# Refining a Minibinder Against a bHLH Protein

The target was a bHLH domain-containing protein from Lichtheimiaceae, possibly a single domain of it: MNPSLRGQGPRRHPRDRMNHNANERLRRNLLNAQFDTLANLLPIPWNNHGRPTKRYIIEAALQWIEDIQYREFQYMEQVRHLQIENARLANEI

The starting design was an 85-residue minibinder: MRRREIRELRRERRALRKHLERIKKTVLGIWLNASADRGLSSEDREEFDEDYRQFRRLLKSTPGEPREEIKESLREVREIFPDDD

Folding the sequences together gives this model.
Amino acid sequence: MNPSLRGQGPRRHPRDRMNHNANERLRRNLLNAQFDTLANLLPIPWNNHGRPTKRYIIEAALQWIEDIQYREFQYMEQVRHLQIENARLANEI
Amino acid sequence: MRRREIRELRRERRALRKHLERIKKTVLGIWLNASADRGLSSEDREEFDEDYRQFRRLLKSTPGEPREEIKESLREVREIFPDDD
């Protein structure tokens, strides 16, 4: 056992180990909840395969960010075209 | 007629921006919380570190996002999750 794995130096008291394990469980639960929140913000199918992996959720988030930016650009172009058409029609009348 | 269409498109664009901001904040919170989690096993920590590096590379390559906004978002999330007690 190497010294870094012995990480029991100042935390040799059994109560300190129990508090450390409870804090680790809390952090893991918070992390898992954050991944669930992210997955619910994404268009991920929750099929019969169960919960998506953390890696899949991260990759889906970045793909969705690119899709949102593309959709925003498309909306801006549609507005631009309508504004040009409105200006042309106003000049004809 | 065209004014109504423009208002609808602008409303949809604002909704997409709000959705994107929630996704970015959630992702940055994950980075900070995972980097502070000392309770993972060696195997779980290595897998998460790889996911974190991949995610950070992909987020940095996202077009249109200024680097300073990313740094400011990381500071906000770090205030929510202090590093130790």

The site spanned two helical stretches of the target, mixing nonpolar residues such as Leu31, Leu38, Ile65 and Ile68 with polar ones such as Gln34 and Glu72. The binder's first helix made most of the initial contacts, assisted by its second. All structures and binding changes described here were computed, not measured.

Each variant was made from the best design so far, called the current lead. Swaps always name binder residues.

## 1. Arg13Lys and Thr26Ala

In the binder's first helix, Arg13 formed a salt bridge with target Glu72 and touched Tyr75 and Met76, while Thr26 met target Thr37 and Leu38. The swaps yielded a binder predicted to grip about as firmly as the current lead, which stayed. Lys13, also positive, preserved arginine's contacts, and Ala26 kept only target Leu38.

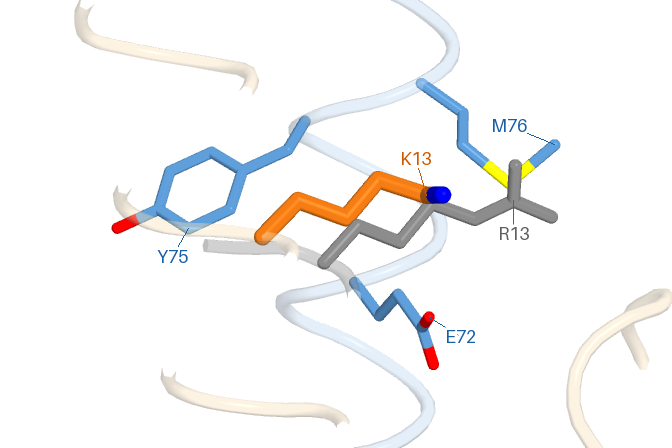
Arg13Lys, with the old side chain gray, the new one orange, and target Glu72, Tyr75 and Met76 blue. Dashes in these pictures mark polar contacts in a single prediction; only those that persist from model to model count as bonds in the text.

## 2. Arg13Ala

This swap removed the charge facing target Glu72. The resulting binder matched the current lead in predicted binding and was set aside. Ala13 still touched target Tyr75 and Met76, suggesting that this salt bridge was dispensable.

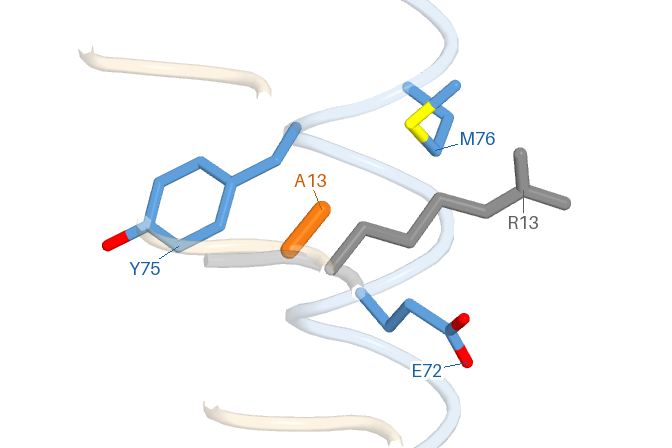
Arg13Ala beside target Glu72, Tyr75 and Met76.

## 3. Ile30Tyr and Phe48Val

Binder Ile30 nestled among target Leu31, Gln34, Phe35 and Leu38, and second-helix Phe48 also met target Leu31. Against the current lead, the computed outcome was a loss. The variant could not be placed reliably. Tyrosine may have crowded the pocket, or valine left a gap.

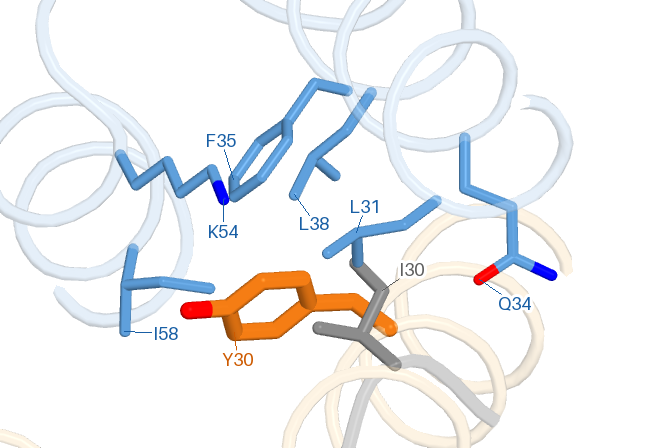
Ile30Tyr among target Leu31, Gln34, Phe35 and Leu38.

## 4. Gly29Phe and Asp83Tyr

Binder Gly29 grazed target Gln34, while Asp83, in the binder's tail, had no lasting partner. The swaps were predicted to make a looser binder than the current lead. No dependable arrangement emerged, so a clash from the ring at position 29 remained conjecture.

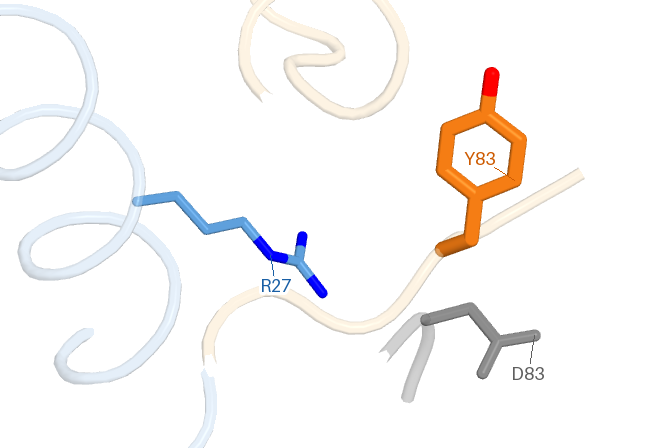
Asp83Tyr with target Arg27.

## 5. Ile6Val and Asn33Gln

Binder Ile6 lay against target Leu82. At the first helix's other end, Asn33 touched target Leu31 and hydrogen-bonded to Gln34. The modelled effect on target engagement was a loss. Both swaps were conservative, and the uncertain placement of the variant left the cause unresolved.

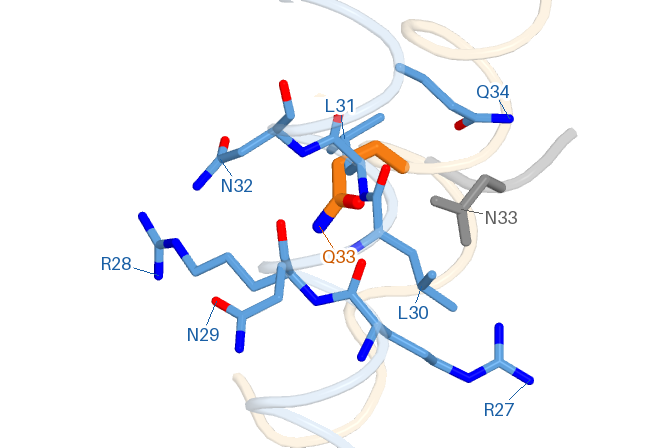
Asn33Gln laid onto the earlier design's pose, near target Leu30, Leu31 and Gln34.

## 6. Arg13Val and Ser61Ala

Binder Arg13 still met target Glu72, Tyr75 and Met76, whereas Ser61, in a binder loop, made no consistent contact. On assessment, the variant was predicted to outperform the current lead, and replaced it.

Val13 kept target Tyr75 and Met76. The binder shifted, bringing its Phe55 and Leu58 against target Ile65, with the leucine also reaching target Glu66. Compact, nonpolar valine may have suited the Tyr75 and Met76 patch, offering more surface than alanine, but neither swap was tested alone.

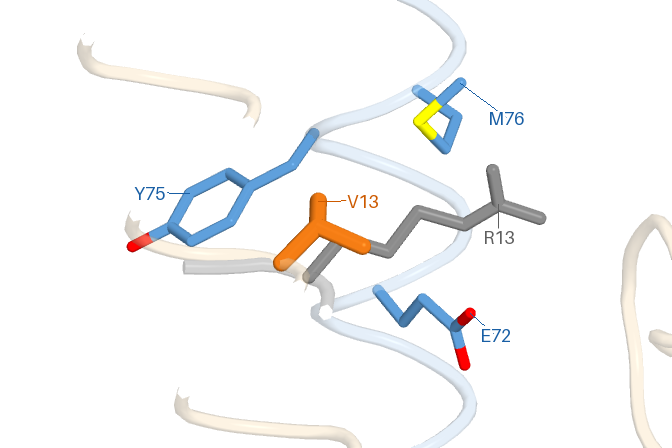
Arg13Val beside target Glu72, Tyr75 and Met76.

## 7. Arg2Glu

Near the binder's amino terminus, Arg2 now only brushed target Asn86. Reversing its charge gave an expected grip about as firm as that of the current lead, which stood. Glu2 was equally peripheral, probably explaining the indifference.

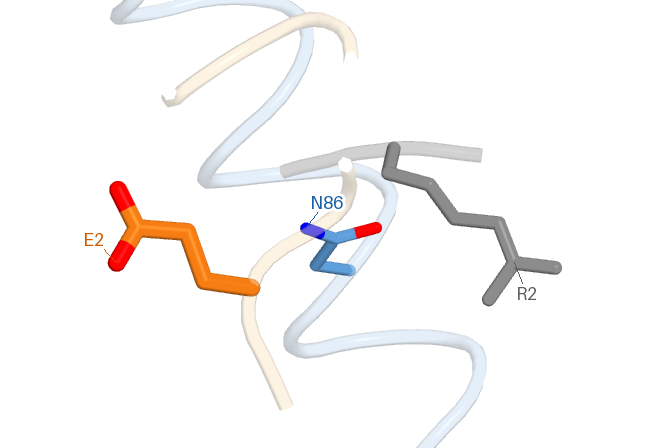
Arg2Glu near target Asn86, with the old binder laid onto the new pose.

## 8. Thr26Ala and Gly29Ser

Binder Thr26 rested on target Thr37 and Leu38, and binder Gly29 skimmed target Gln34. The variant matched the current lead in computed binding and was not kept. Ala26 again retained target Leu38, and Ser29 made only glancing contact, so small side chains seemed adequate at both positions.

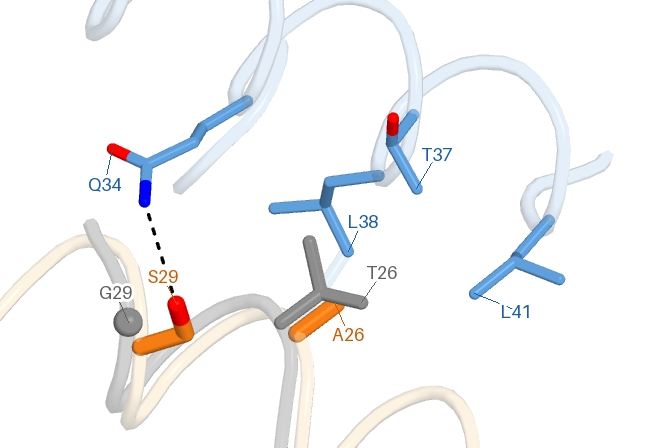
Thr26Ala and Gly29Ser with target Gln34, Thr37, Leu38 and Leu41.

## 9. Leu20Tyr and Arg67Asn

Binder Leu20 sat against target Ile65 and Ile68, while third-helix Arg67 just reached target Met76. Relative to the current lead, the predicted result was a loss. No trustworthy complex emerged. A larger, hydroxyl-tipped ring may fit poorly against those isoleucines, although Arg67Asn could also have contributed.

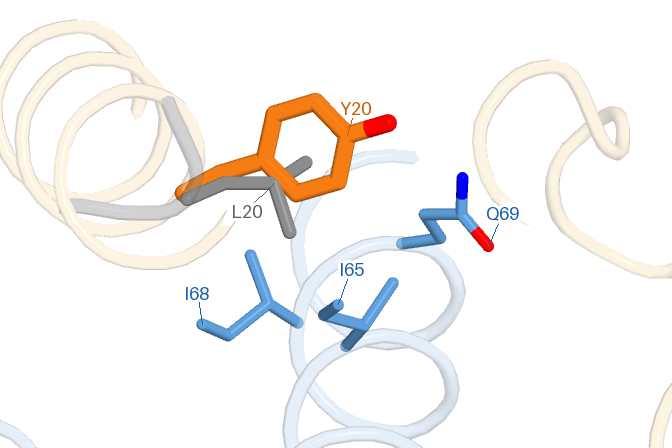
Leu20Tyr near target Ile65, Ile68 and Gln69.

## 10. Arg3Pro and Asp51Trp

Binder Arg3 brushed target Asn86, and second-helix Asp51 formed a salt bridge with target Arg55 and touched Ile58. The swaps were predicted to make a tighter binder, which became the current lead.

Pro3 had no stable partner, while Trp51 lay against target Ile58 without the salt bridge. Its broad ring plausibly covered that nonpolar residue better than aspartate had. Proline is often tolerated at the start of a helix, and its contribution could not be separated.

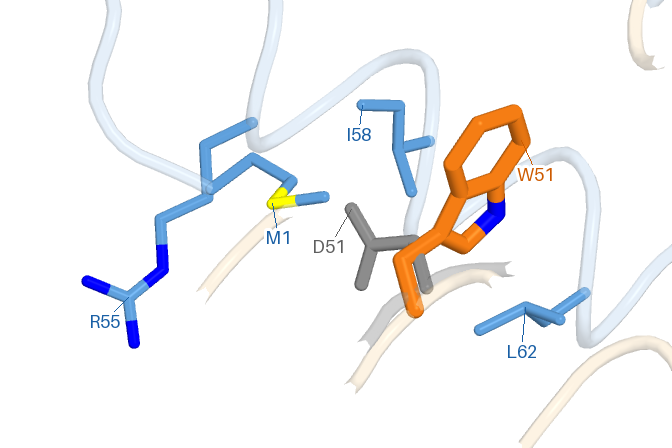
Asp51Trp with target Arg55, Ile58 and Leu62.

## 11. Lys24Gln and Asn33Thr

In the first helix, Lys24 lacked a regular partner and Asn33 hydrogen-bonded to target Gln34. The computed effect on engagement was an improvement, and both swaps were carried forward.

Thr33 kept the bond and added contact with target Leu30 and Leu31, while Gln24 grazed target Ile65. Threonine's hydroxyl and methyl groups may suit this mixed surface better than the amides of asparagine or glutamine, though the swap was never isolated.

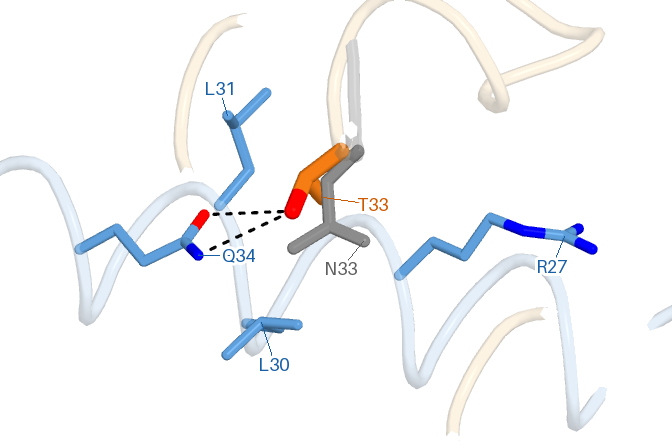
Asn33Thr among target Arg27, Leu30, Leu31 and Gln34.

## 12. Glu12Thr

Binder Glu12 leaned on target Tyr75. When assessed, the variant was predicted to perform like the current lead, which remained. Thr12 touched the same ring, suggesting that the contact needed no charge.

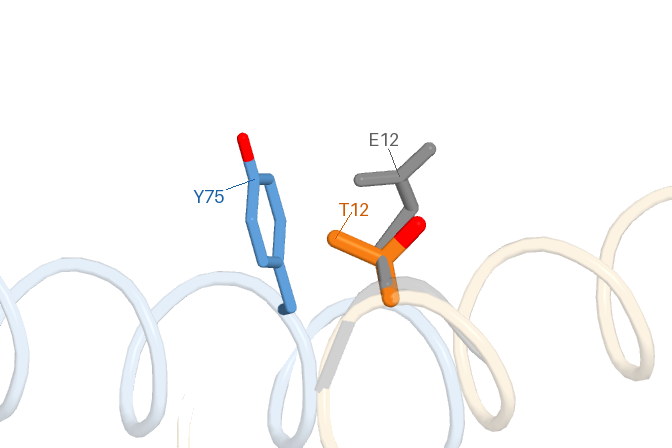
Glu12Thr beside target Tyr75.

## 13. Glu12Ile and Ala34Leu

Binder Glu12 met target Tyr75, and binder Ala34 scarcely reached target Leu31. The swaps yielded a modelled grip about as firm as the current lead's and were dropped. Ile12 kept the tyrosine contact. Leu34 settled against target Leu31 as binder Ile30 lost it, perhaps merely trading one contact for another.

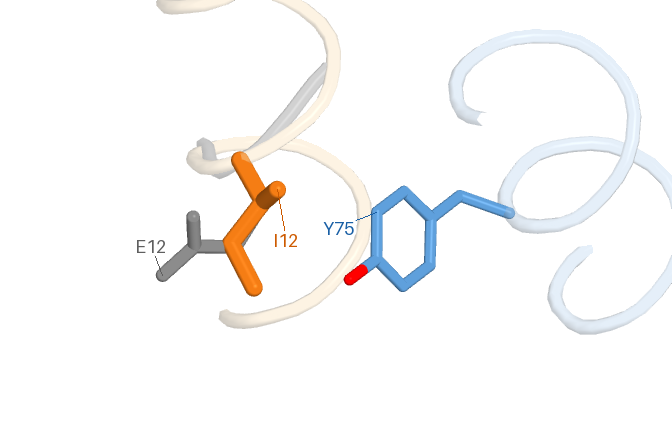
Glu12Ile beside target Tyr75.

## 14. Leu58Asn and Pro82Lys

In the binder's second helix, Leu58 touched target Leu62, Ile65 and Glu66, while Pro82 in the tail had no persistent contact. This variant underperformed the current lead in predicted binding. Asn58 retained only target Glu66 and Lys82 found no partner, making lost hydrophobic packing the likelier cause.

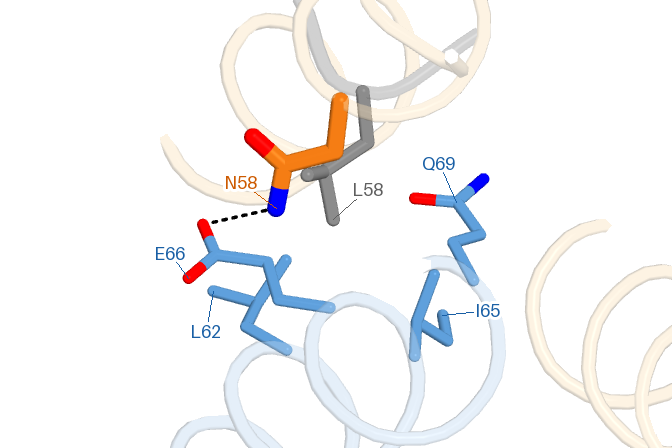
Leu58Asn with target Leu62, Ile65, Glu66 and Gln69.

## 15. Asp49Phe and Asp84Leu

Neither second-helix Asp49 nor tail residue Asp84 engaged the target consistently. Compared with the current lead, the computed outcome was a loss. Neither replacement found a partner. Contacts disappeared elsewhere, but each had also vanished in a neutral variant, so they did not explain the result.

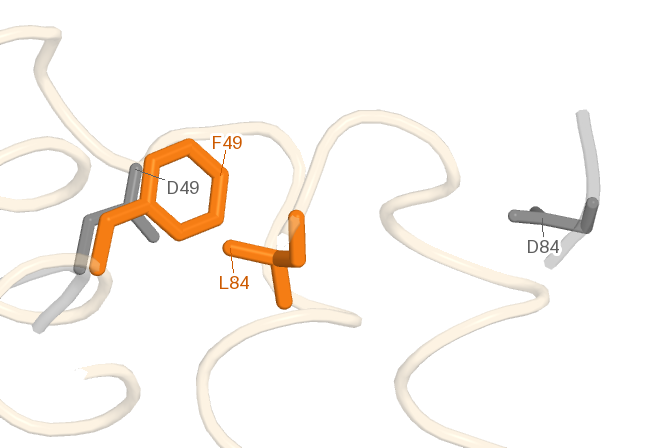
Asp49Phe and Asp84Leu, with the old binder laid onto the new pose and no target residue near enough to draw.

## 16. Leu16Pro and Phe81Tyr

Binder Leu16 lay among target Ile68, Arg71, Glu72 and Tyr75, while binder Phe81 had no settled contact. The swaps were predicted to loosen binding relative to the current lead. Pro16 only skimmed target Ile68, Tyr81 stayed unengaged, and binder Arg17 and His19 lost contacts. Lacking a backbone amide hydrogen, proline probably distorted the middle of the helix.

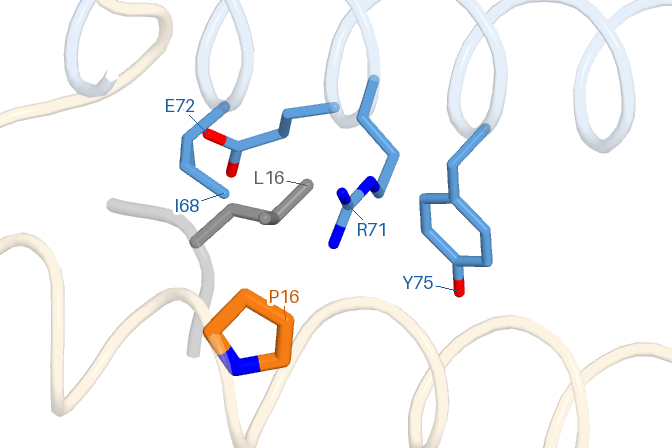
Leu16Pro among target Ile68, Arg71, Glu72 and Tyr75.

## 17. Arg17Lys and Arg22Ala

Binder Arg17 formed a salt bridge with target Glu72, and binder Arg22 touched target Leu41. Modelled engagement was essentially unchanged, and the current lead stayed. Lys17 preserved the bridge and Ala22 still reached the leucine, so neither contact appeared to require arginine.

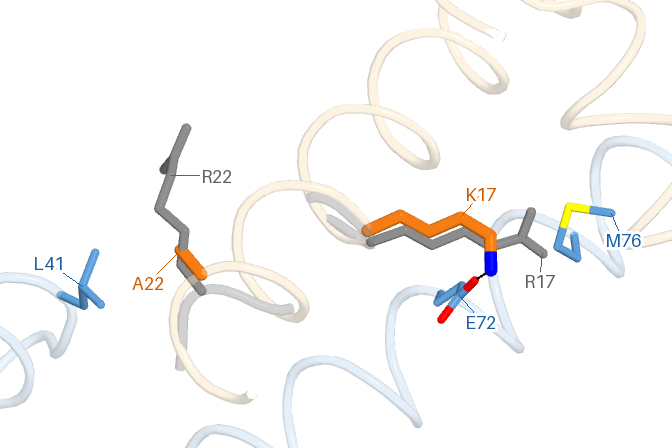
Arg17Lys and Arg22Ala with target Leu41, Glu72 and Met76.

## 18. His19Glu

Binder His19 touched target Leu41 and Ile68 and hydrogen-bonded to target Trp64 and the Leu41 backbone. On assessment, the variant was predicted to outperform the current lead and was kept.

Glu19 retained target Trp64 and Ile68 but released Leu41. The binder shifted: its Glu5 reached target Leu82, and its Leu59 met target Ile65 and made a backbone hydrogen bond to target Gln69, although some other contacts lapsed. A carboxylate readily accepts a hydrogen bond from tryptophan, so the gain may have reflected that pairing, the repositioning, or both.

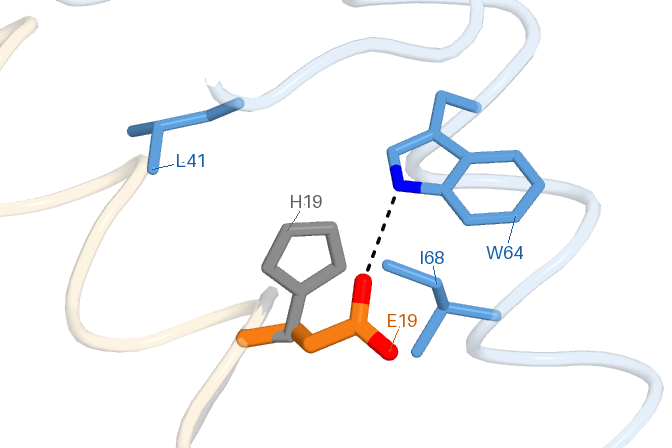
His19Glu with target Leu41, Trp64 and Ile68.

## What the target wants from a binder

Variant 18 was the best overall, predicted to bind far better than the starting design. It carried Arg3Pro, Arg13Val, His19Glu, Lys24Gln, Asn33Thr, Asp51Trp and Ser61Ala.

Its sequence was: MRPREIRELRREVRALRKELERIQKTVLGIWLTASADRGLSSEDREEFDEWYRQFRRLLKATPGEPREEIKESLREVREIFPDDD

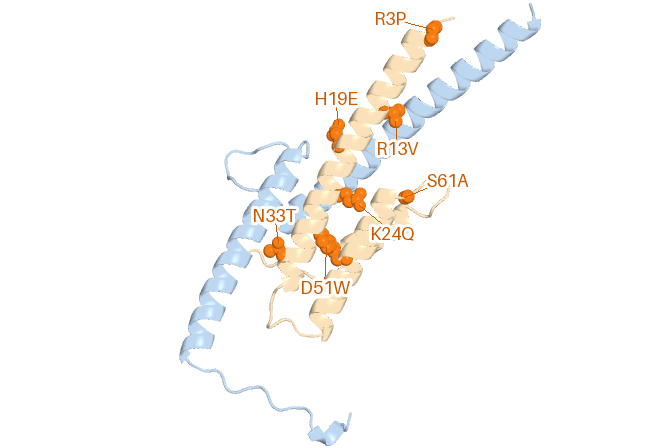
The final complex, with the target pale blue, the binder pale orange, and side chains changed from the start as orange spheres.

The predictions favored a long nonpolar face. Binder Leu9, Leu16, Leu20, Ile23 and Ile30 carried it along the first helix, while Trp51, Phe55, Leu58 and Leu59 covered target Ile58, Leu62 and Ile65. Salt bridges bordered it, linking binder Arg17, Lys71 and Arg75 to target Glu72, Glu66 and Glu59, respectively.

Glutamate at binder position 19, facing target Trp64, was the only predicted gain traced to a single swap. Paired swaps pointed toward compact valine at 13, threonine at 33 and a large aromatic at 51. Positions 2, 12, 22 and 26 tolerated the replacements tried, and 17 accepted another positive residue.

Also on the evidence of paired swaps, the predictions argued against proline at 16, a polar residue at 58, bulky rings at 20, 29 or 30, and hydrophobic side chains at 49 and 84, where they found no target surface to cover.